# Nanobody variants against a Streptomyces ChrR-like cupin domain-containing protein

The target was a ChrR-like cupin domain-containing protein from Streptomyces.

Target sequence: MAGTEALARIDPVELYPGVTAHVLDWTSPADGSDPLPREAYVRFAPGSGYTEPDHHGDTSEIVVVVDGELQDEAGSYPVGSRIRGAQGSTHTPRSEQGCLLYVYFPQR

Starting nanobody, numbered sequentially rather than by an antibody scheme: EVQLVESGGGLVQPGRSLTLSCAASGFTVSKYLMGWYRQAPGKQRELVAAIVSSRIFYADSVKGRFTISRDNAKNSIYLQMNSLRPEDTALYYCAAVKVLFDSYYWGQGTQVTVSS

Backbone model:
Amino acid sequence: MAGTEALARIDPVELYPGVTAHVLDWTSPADGSDPLPREAYVRFAPGSGYTEPDHHGDTSEIVVVVDGELQDEAGSYPVGSRIRGAQGSTHTPRSEQGCLLYVYFPQR
Amino acid sequence: EVQLVESGGGLVQPGRSLTLSCAASGFTVSKYLMGWYRQAPGKQRELVAAIVSSRIFYADSVKGRFTISRDNAKNSIYLQMNSLRPEDTALYYCAAVKVLFDSYYWGQGTQVTVSS
Repeated sequence: MAGTEALARIDPVELYPGVTAHVLDWTSPADGSDPLPREAYVRFAPGSGYTEPDHHGDTSEIVVVVDGELQDEAGSYPVGSRIRGAQGSTHTPRSEQGCLLYVYFPQR
Repeated sequence: EVQLVESGGGLVQPGRSLTLSCAASGFTVSKYLMGWYRQAPGKQRELVAAIVSSRIFYADSVKGRFTISRDNAKNSIYLQMNSLRPEDTALYYCAAVKVLFDSYYWGQGTQVTVSS
């Protein structure tokens, strides 16, 4: 799996059971604002997914499927798929075989 | 099921120290961004310090005076507040944050008052 060794050096943050973010870049909280991810890899273990709908997807979020396959209510997204996080109402992504996503927030 | 319980607030004189504690239940603190926030009367709640994985963040107003730490065995976080100033007076909250979704679990808060 591409990037596995690099990800081992980036401590995980659990989003949901089996769904882990590895944040590569954060915004600065110098003014008392929250640190927010600018860039991350998100790993789905096989059979894992969000356990609640994504209601607050960032409108500038861009997701690239780097390995494996992601699924949601609209369909399946194989390696190389590029998905904007603002896809209409709600969606609940999951991955039966597992996957690795690259997530980027261009306006942060 | 998720609970965050803050303790350690109080009334202290300027220049003194306090340690705040936050005991968490219903989740594992090491897997989340954990933060201390504060809200003074008439002001918006602001981040004071956060710890996630091996990263630590501080607001500029507290750098060098406050230290956040995490004790995974006690499932707790702490805020050591040194050289306290009247402007540090606020209700201090512990929070757990899902970083990609900006989703928060909040404690009830503990009051810190710095006055002569």

All structures and binding changes were computed predictions, not laboratory measurements.

## Round 1

When binder mutations Tyr32 to Phe and Lys98 to Leu were modeled, the complex was greatly destabilized. Tyr32 in CDR1 had only grazed target Val13 and Glu14, while Lys98 in CDR3 had formed a salt bridge with target Glu52. Leucine cannot pair with a carboxylate, but no reliable pose emerged to show whether that mattered.

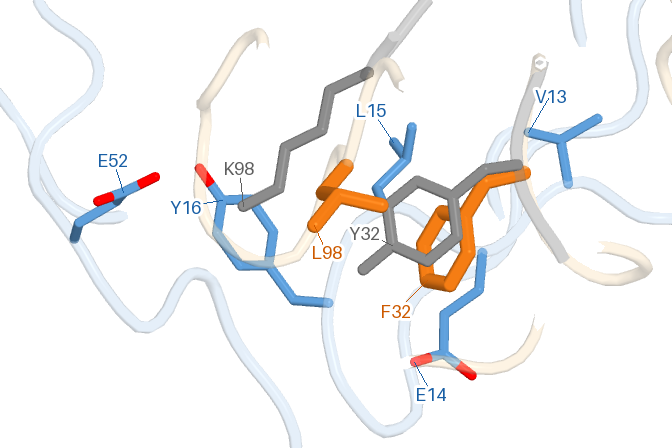
Lys98 to Leu and Tyr32 to Phe are overlaid on the earlier pose, with old side chains gray, new ones orange, and target residues including Glu14 and Glu52 blue. These views use one predicted model apiece and draw its polar contacts as dashes; the discussion ignores those that don't recur across predictions.

## Round 2

Once Asp102 to Glu and Tyr104 to Asp were introduced into CDR3, the binder was predicted to bind far more loosely and could not be placed reliably. Binder Asp102 had merely brushed target Leu36, whereas Tyr104 had hydrogen-bonded to and rested against target Asp34. Substituting a carboxylate for that donor may have caused repulsion.

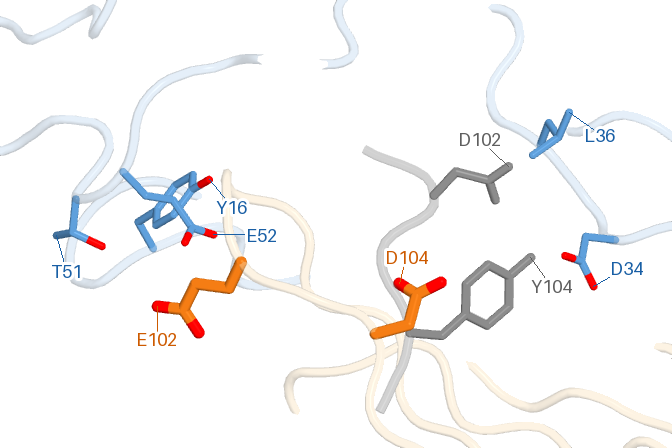
Asp102 to Glu and Tyr104 to Asp are overlaid on the earlier pose near target Asp34 and Leu36.

## Round 3

Within the binder, changing Arg55 to Met and Leu100 to Ile sharply decreased predicted affinity, leaving the pose uncertain. Arg55 in CDR2 had scarcely reached target Trp26, while Leu100 in CDR3 had nestled against target Leu15, Pro37 and Phe105. Isoleucine branches closer to the backbone and may have fitted this hydrophobic patch poorly, although either mutation could have been responsible.

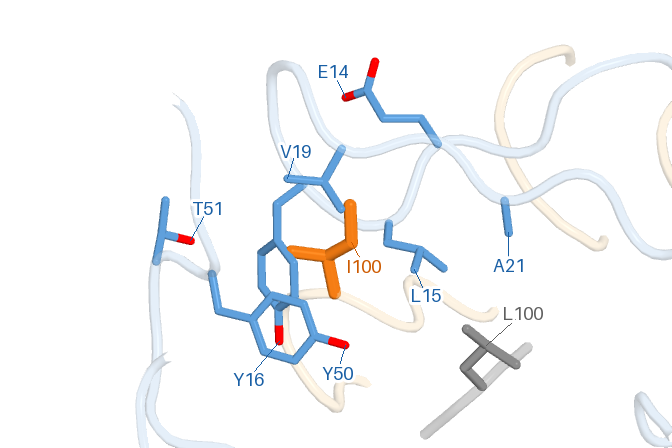
Leu100 to Ile is superimposed on the earlier pose beside target Leu15, Tyr16 and Ala21.

## Round 4

The variant combining Lys31 to Asn with Lys98 to Phe showed a large loss of predicted affinity and no dependable pose. Lys31 in CDR1 had held target Glu14 through packing, a backbone hydrogen bond and a salt bridge, and binder Lys98 had paired with target Glu52. Removing both positive charges plausibly reduced complementarity with this acidic surface.

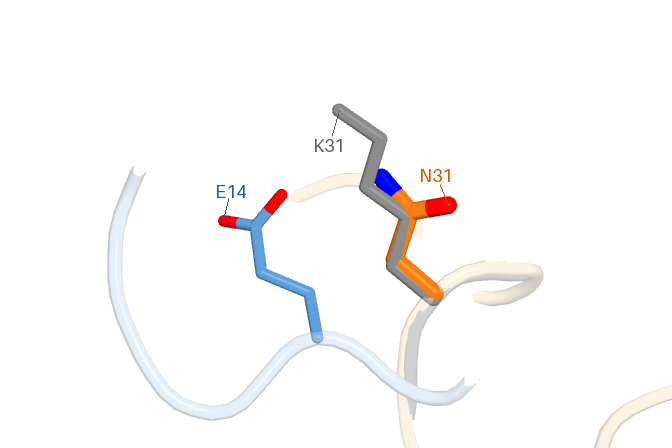
Lys31 to Asn is overlaid on the earlier pose beside target Glu14.

## Round 5

Owing to Val52 to Ile and Phe57 to Val, both in CDR2, the modeled complex weakened severely and its geometry became uncertain. Both original residues had leaned on target Trp26, and Phe57 had also covered target Pro29 and Pro35. Aromatic rings pack well against tryptophan and proline, and valine was probably too small to span that surface.

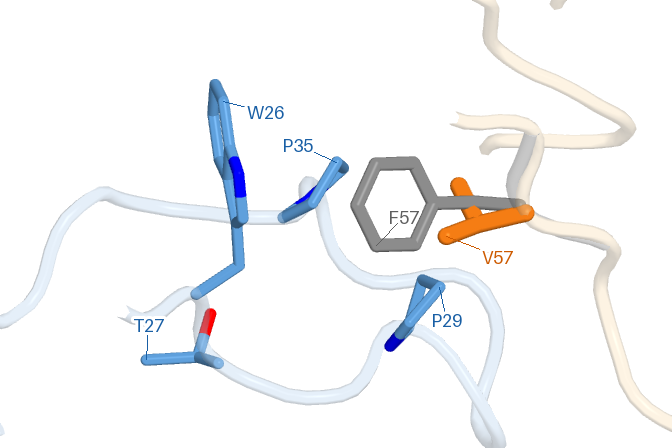
Phe57 to Val is superimposed on the earlier pose with target Trp26, Pro29 and Pro35.

## Round 6

With Ser53 to Gly and Phe101 to Arg in place, the binder was predicted to engage the target better than the running best, until then the starting design. In CDR2, Gly53 gave up serine's hydrogen bond to the backbone of target Asp11. In CDR3, Phe101 had lain against target Leu15, Tyr16 and Tyr50. Arg101 kept contact with Tyr16, added a hydrogen bond to it, and took over the salt bridge to target Glu52 from binder Lys98.

Arginine's long chain and charged tip may have suited this aromatic and acidic site, although its effect was not isolated. Both mutations were carried forward.

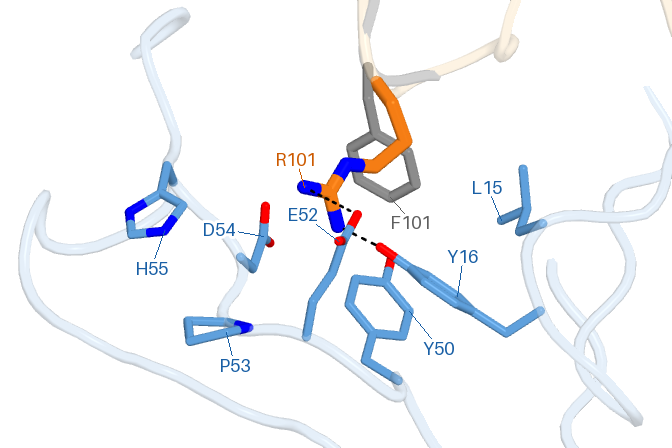
Phe101 to Arg is shown with target Leu15, Tyr16, Tyr50 and Glu52.

## Round 7

When Gly53 to Lys and Arg101 to Met were modeled, the complex was destabilized. Binder Lys53 reached target Asp11 and Pro12, hydrogen-bonding to the proline's backbone, but neighboring binder Ser54 lost its backbone hydrogen bond to Asp11. Met101 exchanged arginine's polar interactions for packing against target Leu15, Tyr16 and Tyr50. The new contacts apparently did not repay those lost.

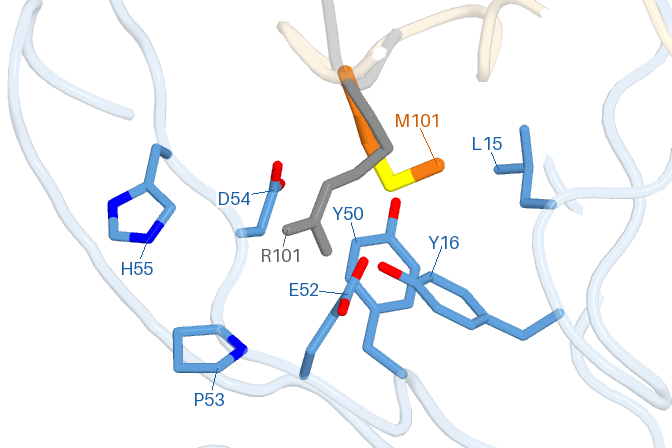
Arg101 to Met is shown with target Leu15, Tyr16, Tyr50 and Glu52.

## Round 8

Once Arg55 to Ile and Leu100 to Met were introduced, the binder was expected to bind much more loosely, and no trustworthy pose was obtained. Flexible methionine may have filled the patch at target Leu15, Pro37 and Phe105 less well than leucine. However, as in round 3, binder Arg55 was also removed, and its charge could have mattered despite its marginal contact with target Trp26.

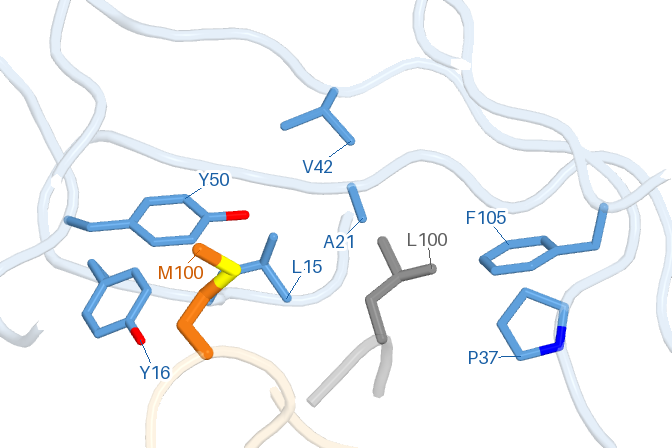
Leu100 to Met is overlaid on the earlier pose near target Leu15, Pro37 and Phe105.

## Round 9

Within the binder, changing Arg55 to Glu and Arg101 to Gly greatly decreased predicted affinity and left the binding mode unresolved. Glycine could not reproduce Arg101's bonds to target Tyr16 and Glu52, and Glu55 reversed a charge near target Trp26. The combined shift toward negative charge may have been unfavorable against an acidic site.

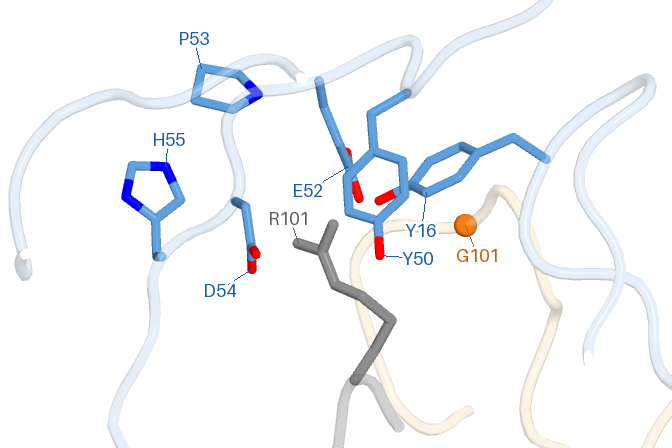
Arg101 to Gly is superimposed on the earlier pose near target Tyr16 and Glu52.

## Round 10

The variant combining Phe57 to Trp with Arg101 to Met roughly matched the running best in predicted affinity and was not retained. Binder Trp57 covered target Trp26, Pro29 and Pro35 as phenylalanine had. Met101 lay against target Tyr16, Tyr50 and Asp54, while binder Lys98 recovered the salt bridge to target Glu52, perhaps compensating for the missing arginine.

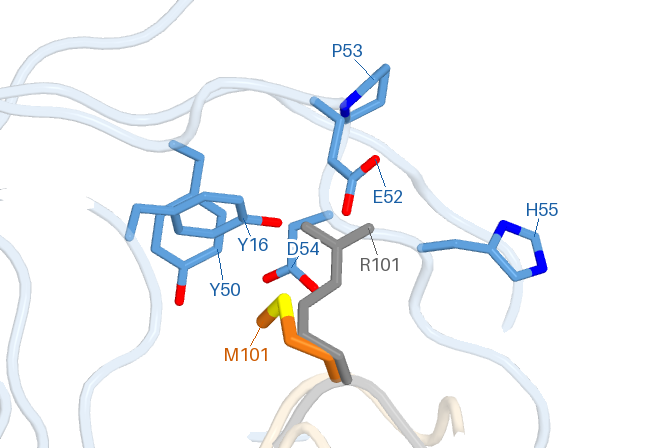
Arg101 to Met is shown with target Tyr16, Tyr50, Glu52 and Asp54.

## Round 11

Owing to Arg101 to Gly and Asp102 to Pro, the modeled complex weakened. Binder Gly101 lost the interactions with target Tyr16 and Glu52, while Pro102, replacing a residue without stable contacts, only skimmed target His55. Binder Lys31 also lost its backbone hydrogen bond to target Glu14. Adjacent glycine and proline may have altered the shape of CDR3.

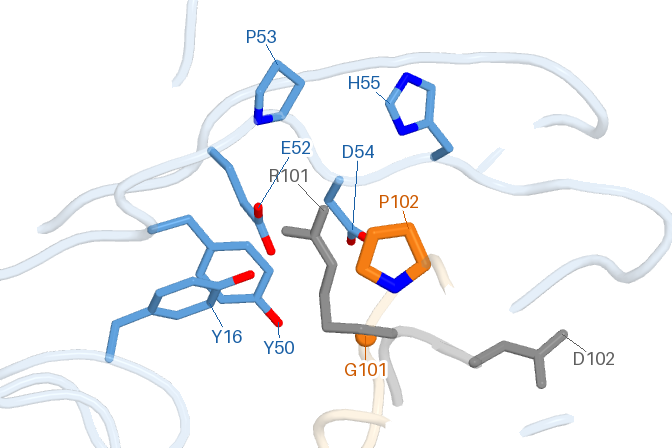
Arg101 to Gly and Asp102 to Pro are shown with target Tyr16, Glu52 and His55.

## Round 12

With Phe57 to Ile and Val99 to Tyr in place, predicted engagement was far worse than for the running best, and the binder could not be positioned with confidence. Val99 in CDR3 had fitted among target Val13, Trp26 and Pro37, where tyrosine may have been too bulky. Ile57 simultaneously removed the ring facing target Trp26, Pro29 and Pro35.

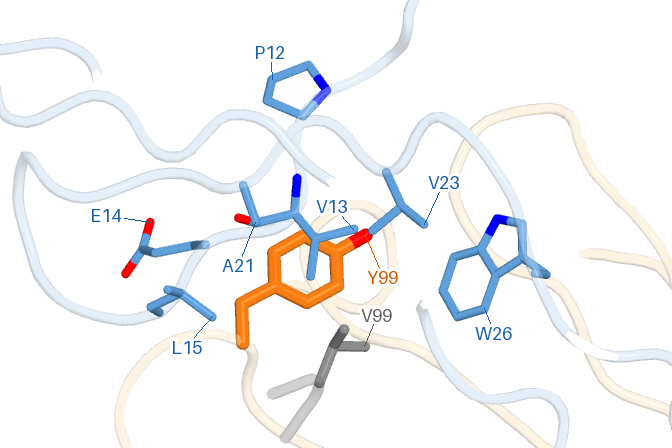
Val99 to Tyr is overlaid on the earlier pose near target Val13, Leu15 and Trp26.

## Round 13

When Val52 to Tyr and Phe57 to Val were modeled, the complex was strongly destabilized and had no well-defined arrangement. Both binder positions had contacted target Trp26. Swapping the small and aromatic side chains between them apparently failed to preserve the fit, perhaps because Tyr52 crowded the tryptophan or could not reach target Pro29 and Pro35.

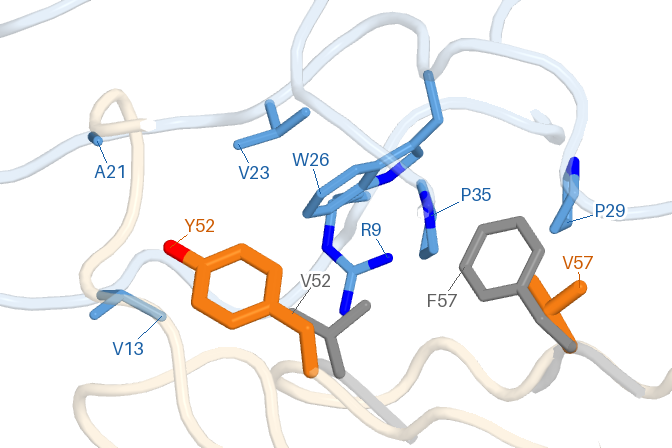
Val52 to Tyr and Phe57 to Val are shown with target Trp26, Pro29 and Pro35.

## Round 14

Once Leu100 to Phe and Tyr104 to His were introduced, the binder was predicted to bind more tightly. Phe100 retained leucine's contacts with target Leu15, Pro37 and Phe105 and extended to Ala21 and Val42. His104 kept the hydrogen bond to target Asp34 without tyrosine's packing. Binder Lys98 regained its salt bridge to target Glu52, although binder Asp102 approached the like-charged Asp34.

Either fuller hydrophobic packing or the smaller hydrogen-bonding ring could have helped. Both mutations entered the running best.

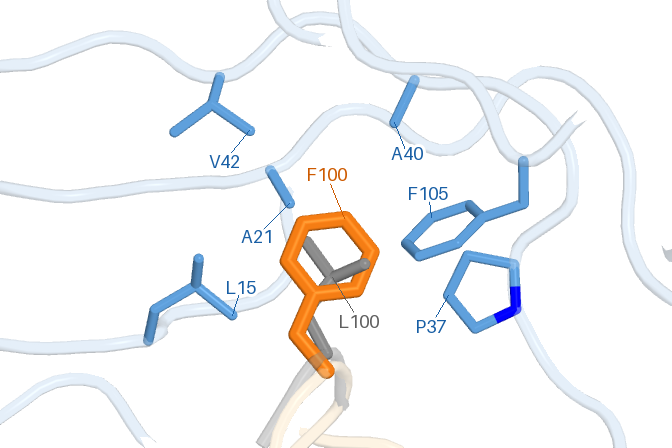
Leu100 to Phe is shown with target Leu15, Ala21, Pro37, Val42 and Phe105.

## Round 15

Within the binder, changing Phe57 to Val and Asp102 to Asn steeply decreased predicted affinity. Asn102 removed the like-charge pairing with target Asp34 and settled against target Leu36. Val57, however, lost contact with target Trp26, Pro29 and Pro35, and binder Arg101 lost its hydrogen bond to target Tyr16. The missing aromatic packing probably outweighed any electrostatic relief.

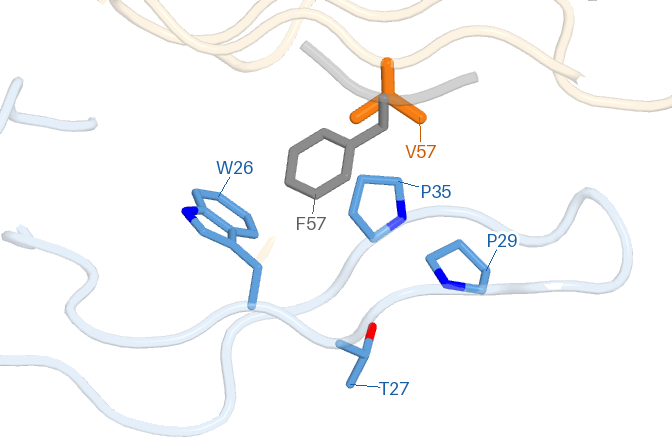
Phe57 to Val is shown with target Trp26, Pro29 and Pro35.

## Round 16

The variant combining Phe100 to Leu with Arg101 to Gly gained predicted affinity and became the running best. The restored binder Leu100 kept only target Pro37 and Phe105 as partners, and Gly101 gave up bonds to target Tyr16, Glu52 and Pro53. Binder Lys98 also lost its salt bridge.

These local losses did not explain the gain. In CDR2, however, binder Ser54 gained a hydrogen bond and Arg55 a salt bridge, both to target Asp11, suggesting that a less bulky CDR3 let the binder settle differently.

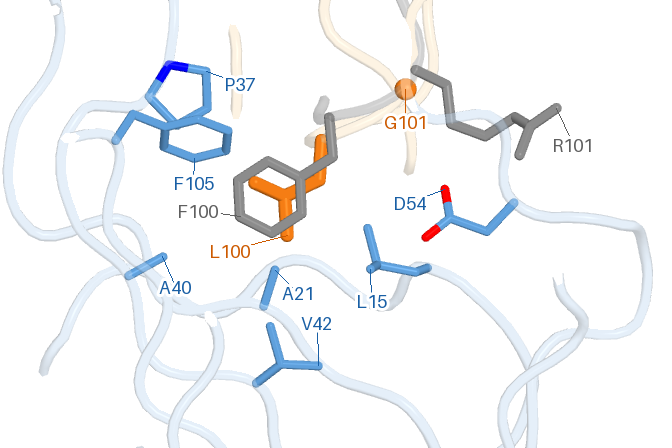
Phe100 to Leu and Arg101 to Gly are shown with target Leu15, Pro37, Asp54 and Phe105.

## Round 17

Owing to Ser30 to Asp and Phe57 to Glu, the modeled complex weakened greatly. Position 30 in CDR1 grazed target Val13 both before and after. Binder Glu57 retained contact with target Pro35 but lost Trp26 and Pro29, a nonpolar surface probably ill suited to a carboxylate. The pose shifted, separating binder Leu47 from target Gly32 and breaking the salt bridge between binder Arg55 and target Asp11.

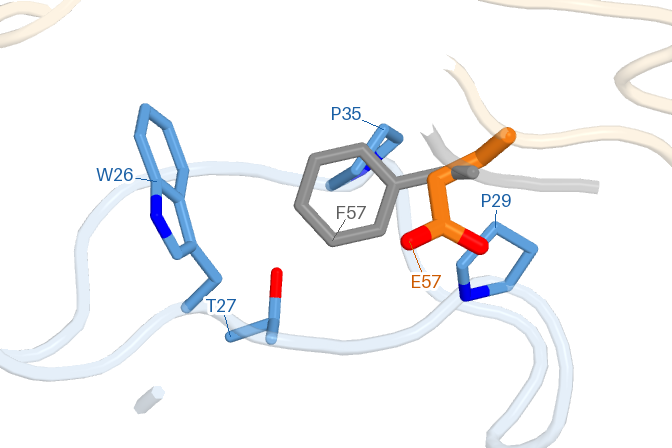
Phe57 to Glu is shown with target Trp26, Pro29 and Pro35.

## Overall ranking and interface preferences

The round 16 variant ranked highest, with predicted binding far better than the start. It carried Ser53 to Gly, Phe101 to Gly and Tyr104 to His.

Final sequence: EVQLVESGGGLVQPGRSLTLSCAASGFTVSKYLMGWYRQAPGKQRELVAAIVGSRIFYADSVKGRFTISRDNAKNSIYLQMNSLRPEDTALYYCAAVKVLGDSHYWGQGTQVTVSS

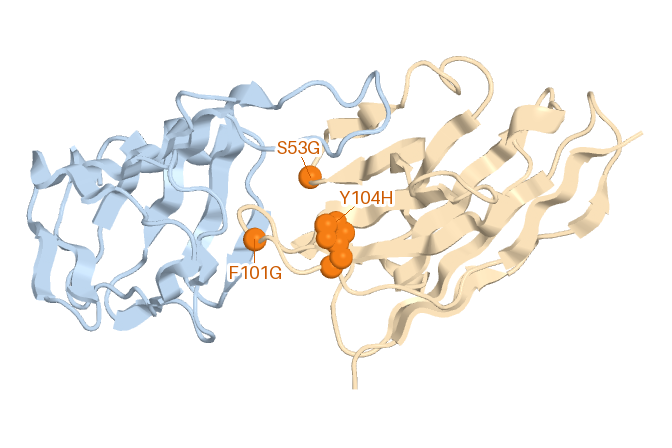
The final complex is shown with the target pale blue, the binder pale orange, and side chains differing from the start as orange spheres.

Because mutations came in pairs, preferences at single positions remained inferences. The predictions most consistently favored an aromatic residue at binder position 57, covering target Trp26, Pro29 and Pro35, with binder Leu33 and Val52 also against the tryptophan. In CDR3, they favored compact Val99 and either leucine or phenylalanine at position 100, facing target Pro37 and Phe105. Position 101 needed no side chain in the final design, although glycine there also appeared in poorer variants.

Around this hydrophobic core, the favored design met target acids with cations or hydrogen-bond donors: binder Lys31 at target Glu14, binder Ser54 and Arg55 at target Asp11, and binder Tyr37 and His104 at target Asp34. Binder Lys98 lay along target Leu15 and Tyr16, while framework Leu47 and Asp60 made backbone hydrogen bonds to target Gly32 and Ala30. The predictions disfavored variants that lost the ring at binder position 57, enlarged Val52 or Val99, replaced Arg55 or Lys98, or added acidic side chains to the binding face.